Side-chain requirements of a minibinder against polyhydroxyalkanoic acid synthase

The target is a bacterial protein annotated as polyhydroxyalkanoic acid synthase, and the sequence considered here may represent a single domain of it. The site is formed mainly by helices, with contributions from strands and loops, and combines nonpolar side chains with polar and charged ones.

Target sequence: MPAISIKRRHKLDHKKAKAAAEKIARDLNKRFDLAYKWEGDHIAFERPGLSGSMHVGKTDVRLDVELSFLLFALKGPIEQQINKELDALFGKA

Starting sequence of the 76-residue minibinder: DRERERARREMAALLARAKEVYERNVRRVRRRGRSTREDRRRERILRRIIALLEANPEGSMIEEFRFMLLFLAQND

A model of the two together, with the target as the first chain:
Amino acid sequence: MPAISIKRRHKLDHKKAKAAAEKIARDLNKRFDLAYKWEGDHIAFERPGLSGSMHVGKTDVRLDVELSFLLFALKGPIEQQINKELDALFGKA
Amino acid sequence: DRERERARREMAALLARAKEVYERNVRRVRRRGRSTREDRRRERILRRIIALLEANPEGSMIEEFRFMLLFLAQND
């Protein structure tokens, strides 16, 4: 069961939405050593202690994140940061 | 043994890093002249991380602590 689950509508065409998702994935890889891989319209990402997936749909994005026990102390701040980044690239919920 | 010694070194490095991040956060808040709710939360979490690292010098959950410190260090 994911610690964080977010669904966000977007008005980008699908190619632009995937490009925005890729930009987020690259930034997370650079800043947090979070490996990522595309599988169709999903980005799977992980590192020790944190994993998740982002599905880039034609009209929405869905993000599920799993956190290890210790990282639950940061659940709120992490979720807040994720929402800010999604707002910037896909628009507010 | 060798694996246990490596874990101790990594935990010591994490502890030193946690103290550095904590001090940087305190200095930043002092320079700005006010403390926000987010600043206080960050400080509480950092104090907790330091306490946990001091209590467990032989090393577990190294990658979780590393992520926490990377995340908490990212702010200006």

At the outset, most contacts come from the binder's third helix. Its Phe67 lies against target Phe32, Arg47, Leu50, Leu71 and Ile78, and its Phe71 against target Phe32, Leu74, Pro77, Ile78 and Gln81. On either side, binder Glu63 forms a salt bridge with target Arg47, and binder Gln74 a hydrogen bond with target Arg31. Each design below is made from, and compared with, the best one so far, termed the parent sequence. All structures and outcomes come from prediction, and none has been measured.

The first design combines R17W, N25H and R41E, and it outperforms the starting sequence in silico. Binder positions 17 and 25, in the first helix, have no consistent contact with the target before or after. Position 41, in the second helix, rests on target Pro77 as either arginine or glutamate, and binder Gln74 gains a hydrogen bond to target Gln81. An acidic residue may better suit a target helix that carries Lys84, but the contribution of each replacement is unresolved. All three are carried forward.

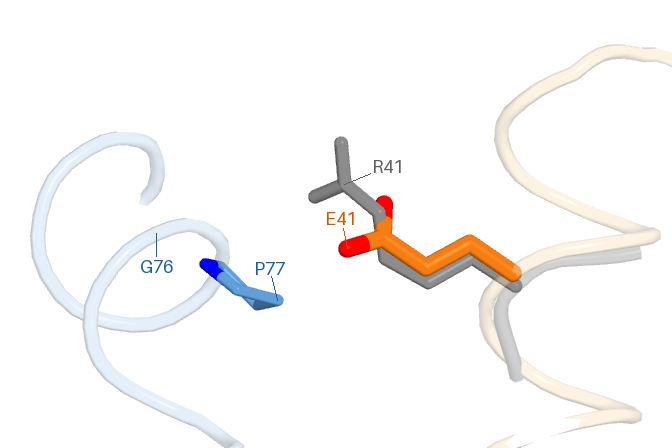
R41E beside target Gly76 and Pro77, with the old side chain in gray, the new one in orange and target residues in blue. Each close-up shows one of several predicted models, with close polar atoms joined by dashes; only those that persist from model to model count as bonds in the text.

With R24E, E38N, R48M and N75M, the design ranks better and becomes the parent sequence. In the binder's terminal loop, Met75 reaches target Pro77, whereas the asparagine had no lasting partner, and Met48 in the second helix now grazes target Ala73. Binder position 24 stays out of contact, and position 38 only brushes target Gln80. Binder Gln74 exchanges its bond to target Gln81 for closer engagement of Arg31, including its backbone. Added nonpolar coverage by the methionines is a plausible cause of the gain.

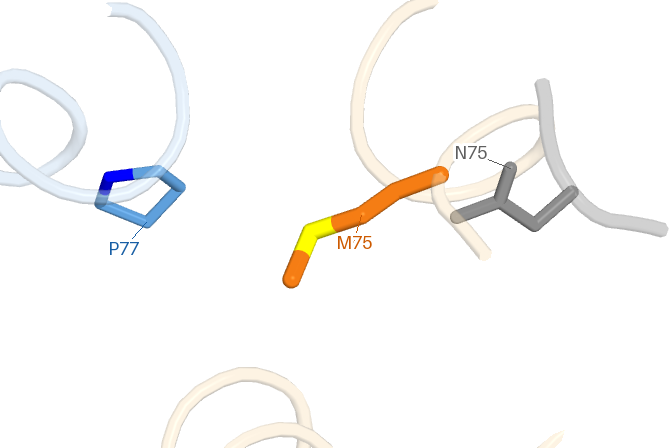
N75M shown with target Pro77.

The pair E41D and F67Y is predicted to be severely damaging, and no reliable complex is obtained. Aspartate shortens the binder side chain that meets target Pro77. Tyrosine adds a hydroxyl to a ring enclosed by target Phe32, Leu50, Leu71 and Ile78, where a polar group would probably lack a partner, although the two effects cannot be separated.

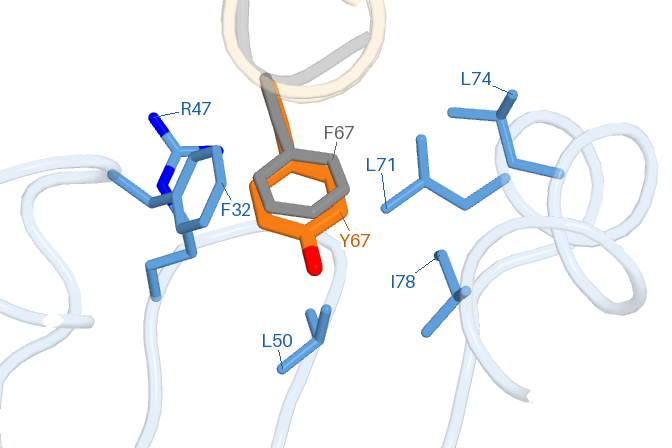
F67Y among target Phe32, Arg47, Leu50, Leu71, Leu74 and Ile78.

A design carrying E24R, E41R and M61E ranks worse than the parent sequence. Of the restored binder arginines, Arg24 makes no stable contact and Arg41 still meets target Pro77. Binder loop position 61 remains against target Leu70 but now presents a carboxylate to it, and binder Gln74 loses its packing against target Arg31. Either the charge beside a leucine or the return of the arginines could account for the decline.

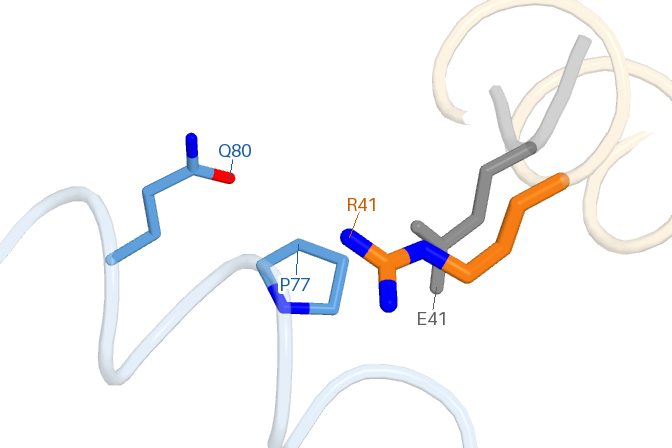
E41R next to target Pro77 and Gln80.

Introducing E63L, E64K, F71Y and L72P is predicted to weaken binding greatly. The binder can no longer be placed with confidence, so only the former contacts offer guidance. Leucine cannot keep the salt bridge to target Arg47, lysine reverses the charge beside target Gly49 and Leu71, and tyrosine brings a hydroxyl to a mostly nonpolar patch. Proline, lacking a backbone amide hydrogen, may also distort the third helix where it meets target Leu74.

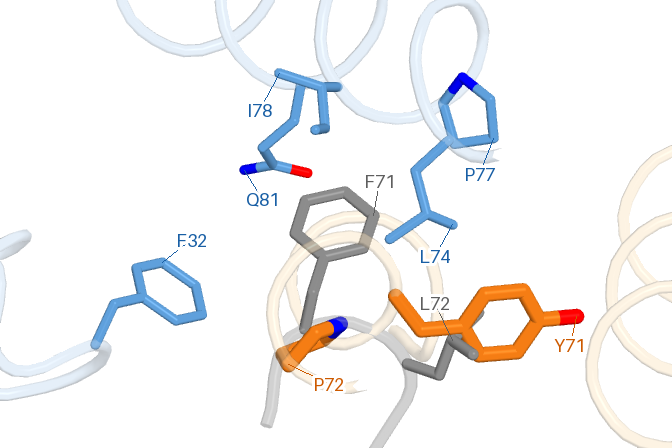
F71Y and L72P with target Phe32, Leu74, Pro77, Ile78 and Gln81.

The design with L52I and R66L underperforms markedly in silico and yields no dependable binding mode. In the parent sequence, Leu52 of the second helix only skims target Leu70, while Arg66 of the third lies near the similarly charged target Arg47. Removing that repulsion might have been expected to help, so the contacts do not explain the result. An effect on the binder's own fold is possible.

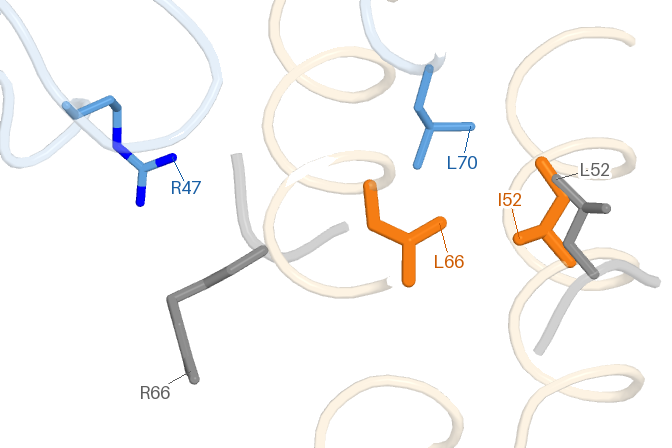
R66L and L52I shown with target Arg47 and Leu70.

Together, A16R, R42K and E64Q are predicted to be tolerated, ranking about level with the parent sequence, which is retained. Binder positions 16 and 42 do not engage the target in either form. Binder Gln64 keeps the glutamate's contact with target Gly49, gives up Leu71 and forms a hydrogen bond to Ser68, while binder Gln74 picks up target Phe32. These exchanges may roughly cancel.

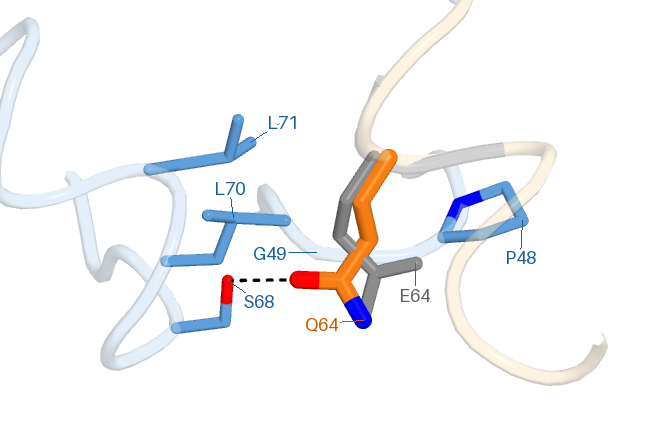
E64Q beside target Pro48, Gly49, Ser68, Leu70 and Leu71.

When E64Q is accompanied by N38D, E41Q and M48R, the design ranks far worse. Along the binder's second helix, position 38 still brushes target Gln80, Gln41 keeps only a marginal contact with target Pro77, and Arg48 loses the methionine's light touch on target Ala73. Binder Gln64 shifts from target Gly49 and Leu71 to Pro48. Since the previous design accommodates E64Q, a loosening of the second helix's contacts is the likelier cause.

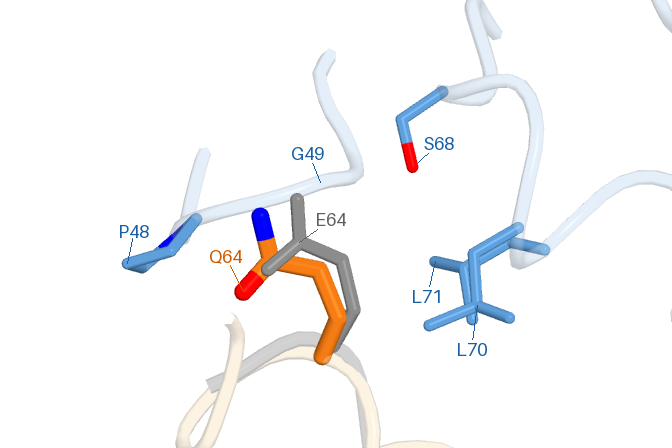
E64Q with target Pro48, Gly49 and Ser68 among the surrounding residues.

Limited to N38D and E64Q, the design underperforms the parent sequence in silico. Binder Gln64 again touches target Gly49 and bonds to Ser68, Asp38 loses the faint contact with target Gln80, and binder Gln74 no longer rests against target Arg31. Suspicion falls on the aspartate, which is generally a poor helix former, but so small a contact offers little explanation.

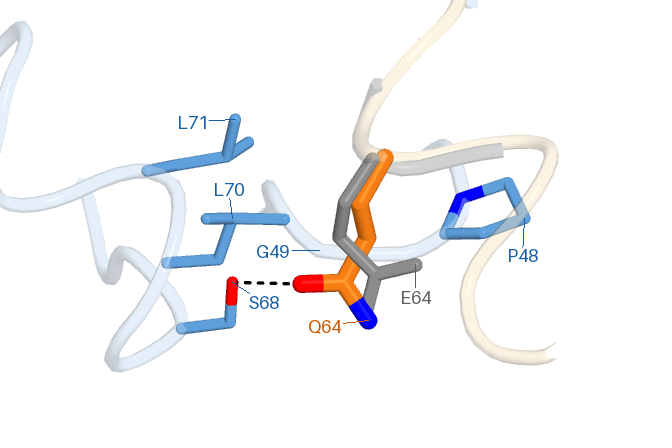
E64Q in the vicinity of target Gly49, Ser68 and Leu71.

The combination of E41D, E64K and F65V ranks far below the parent sequence, with no trustworthy arrangement of the two chains. It shortens the side chain facing target Pro77, reverses the charge beside target Gly49 and replaces the aromatic ring on target Leu70 with a small, branched residue. Both designs containing binder Lys64 fare badly, perhaps through repulsion from target Arg47, but each carries other replacements.

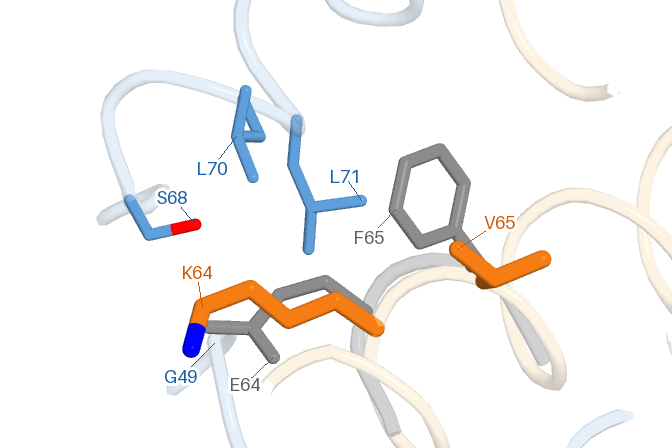
E64K and F65V with target Gly49, Ser68, Leu70 and Leu71.

Taken together, E41D, I45M, E64D and L72M are predicted to weaken binding. Binder Asp41 falls short of target Pro77, although Met45 now spans both that proline and target Leu74. Binder Asp64 leaves target Gly49, bonds to Ser68 and lies against Leu70 and Leu71. Meanwhile, target Leu74 loses binder Phe71 and is only lightly touched by Met72. The new contacts apparently fail to compensate for those surrendered.

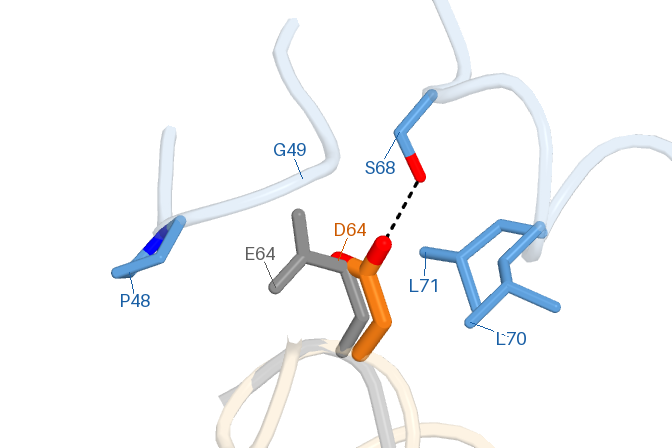
E64D near target Pro48, Gly49, Ser68, Leu70 and Leu71.

A design bearing I45W, L52V, F65M and Q74Y underperforms by a wide margin in silico. Binder Tyr74 lies against target Arg31, Phe32 and Gln81 and bonds to Glu85, but forfeits the glutamine's hydrogen bonds to Arg31. Binder Trp45 covers target Leu74 and Pro77, Met65 stays on target Leu70, and Val52 withdraws from it. Binder Met68 also loses target Leu70, while Phe71 and Leu72 both lose target Leu74. The bulkier residues may lever the third helix away from its seat.

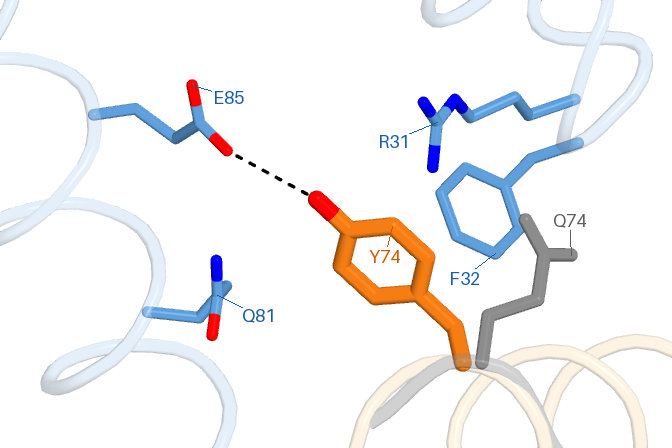
Q74Y among target Arg31, Phe32, Gln81 and Glu85.

For E41G, F71I and Q74M, the prediction is a large loss of binding, and the position of the binder becomes uncertain. Glycine removes the side chain that meets target Pro77 and tends to destabilize helices. Isoleucine is unlikely to match the phenylalanine's reach from target Phe32 to Gln81, and methionine cannot reproduce the glutamine's hydrogen bonds to target Arg31. Any of these could contribute.

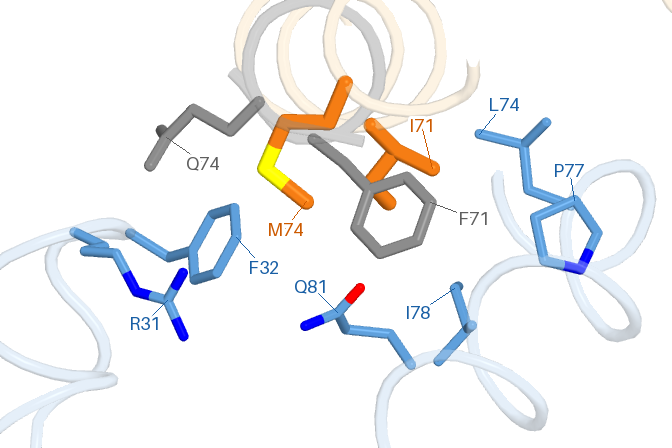
F71I and Q74M with target Arg31, Phe32, Leu74, Pro77, Ile78 and Gln81.

The set E41L, L72F, Q74F and D76S ranks much worse than the parent sequence. Binder Phe74 meets target Arg31, Phe32 and Gln81 without the former hydrogen bonds. Binder Leu41 loses target Pro77, Ser76 loses a slight contact with target Lys84, and neither Phe72 nor Phe71 holds target Leu74. As with tyrosine, an aromatic residue at binder position 74 coincides with poorer packing at the centre, which suggests that extra bulk fits badly here.

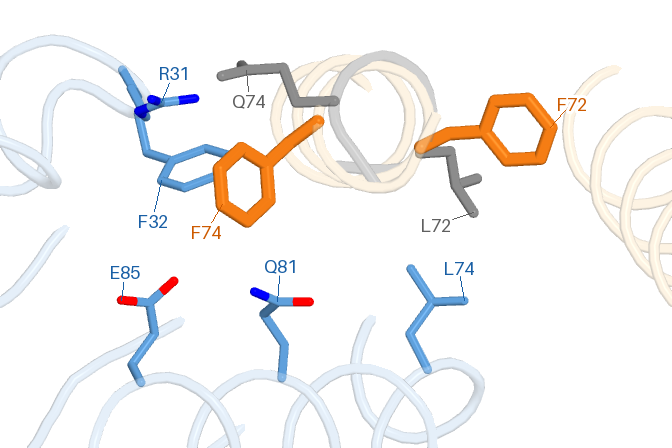
Q74F and L72F alongside target Arg31, Phe32, Leu74, Gln81 and Glu85.

Combining E41M, R66E, F67D and F71V is predicted to be highly damaging, and no credible complex emerges. Both central phenylalanines of the binder are removed. Aspartate would bury a charge among target Phe32, Leu50 and Ile78, and valine would cover less of the target helix around Pro77. These costs probably dominate, though the replacements at binder positions 41 and 66 cannot be assessed separately.

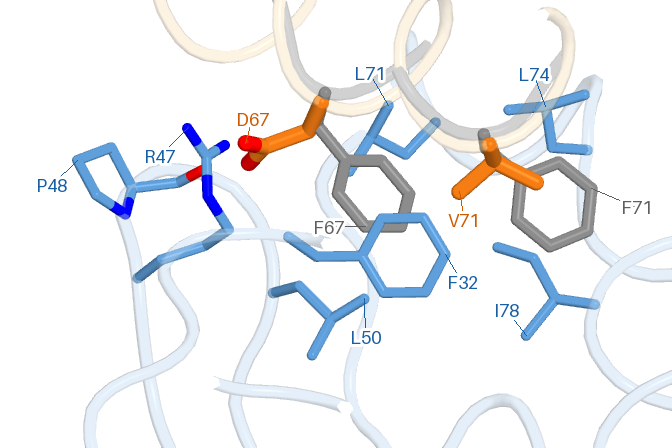
F67D and F71V with target Phe32, Arg47, Pro48, Leu50, Leu71, Leu74 and Ile78.

With I45H, E63L and F65V, the design ranks far worse. Binder Leu63 preserves the backbone hydrogen bond to target Arg47 and the contact with Pro48, but the salt bridge is gone. Binder Val65 scarcely reaches target Leu70, and the more polar His45 stays on target Leu74 while binder Phe71 and Leu72 lose it. The missing charge pair and the thinner nonpolar packing may both matter.

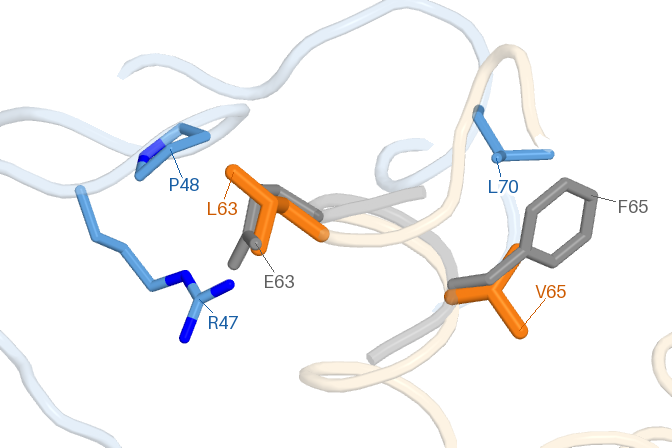
E63L and F65V beside target Arg47, Pro48 and Leu70.

The pair R34F and I49A is predicted to be advantageous, and both replacements enter the parent sequence. Neither binder position 34, in a loop, nor position 49, in the second helix, has a persistent target contact before or after. Elsewhere, binder Glu64 gains target Pro48 and binder Gln74 gains target Phe32. Direct contacts do not explain the improvement, which may reflect an adjustment within the binder.

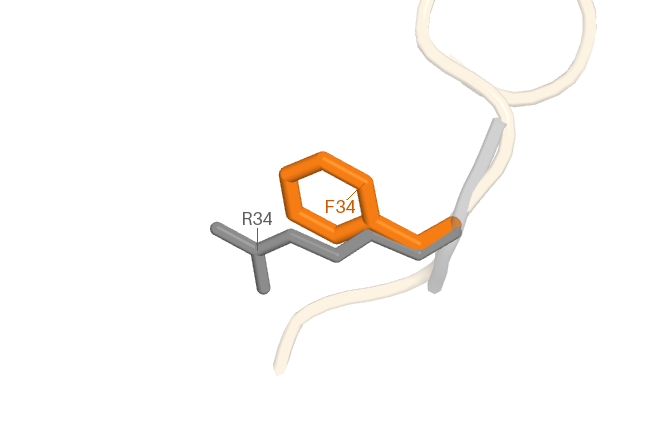
R34F, with no target residue near enough to be drawn.

Applied to this parent sequence, N38Q and F71R cause the design to underperform heavily in silico. The binder adopts a different orientation, and its Gln38 lacks the asparagine's slight contact with target Gln80. Binder Arg71 touches only target Ala73, in place of the phenylalanine's contacts with Phe32, Leu74, Pro77, Ile78 and Gln81. The cost of burying a charge in this largely nonpolar patch is the probable reason.

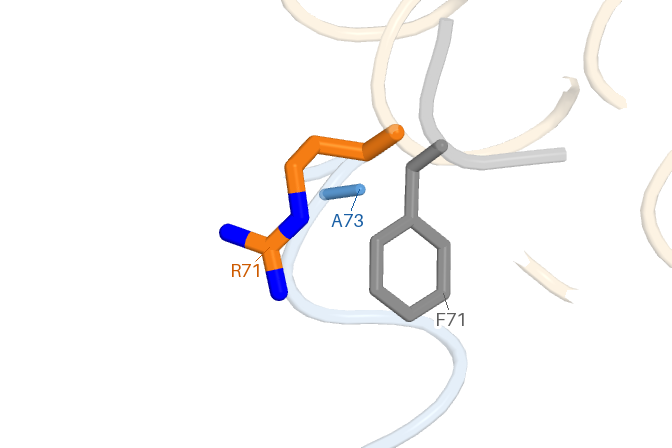
F71R shown with target Ala73.

The best design overall therefore carries R17W, R24E, N25H, R34F, E38N, R41E, R48M, I49A and N75M. It ranks far better than the starting sequence, and its interface is predicted with confidence.

Final sequence: DRERERARREMAALLAWAKEVYEEHVRRVRRRGFSTRNDRERERILRMAIALLEANPEGSMIEEFRFMLLFLAQMD

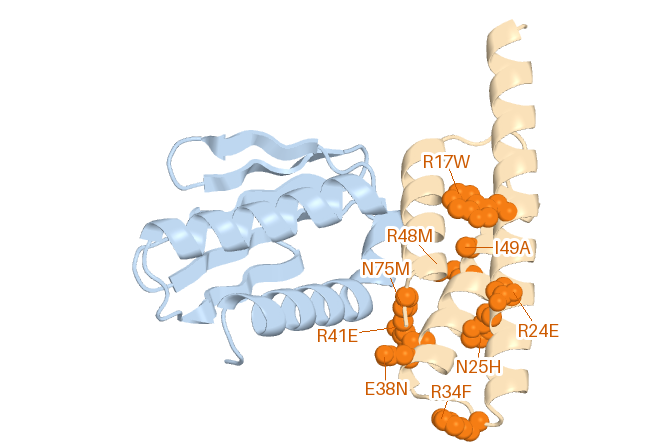
The whole final complex, with the target in pale blue, the binder in pale orange and side chains that differ from the start as orange spheres.

The predictions favor a binder that presents a nonpolar helical face to this site. Binder Phe67 and Phe71 form its centre, covering target Phe32, Leu50, Leu71, Leu74, Pro77 and Ile78. Around them, binder Met61, Phe65 and Met68 cover target Leu70, binder Ile45 and Leu72 meet target Leu74, and binder Leu70 meets target Phe32. Flexible nonpolar side chains at binder positions 48 and 75 extend this surface to target Ala73 and Pro77, with Glu41 also resting on the proline.

At the rim, the predictions favor polar partners for the target's basic residues: binder Glu63 for Arg47, Gln74 for Arg31 and Asp76, which forms a salt bridge in the final model, for Lys84. Binder position 64 suits glutamate and, in one setting, accepts glutamine. They disfavor designs with polar, charged or smaller residues in place of the central phenylalanines, aromatic residues at binder position 74, lysine at 64, valine at 65, aspartate at 41 or proline in the third helix, as well as those that draw binder Phe71 away from target Leu74. Because every design changes several residues at once, these preferences remain inferences about individual positions.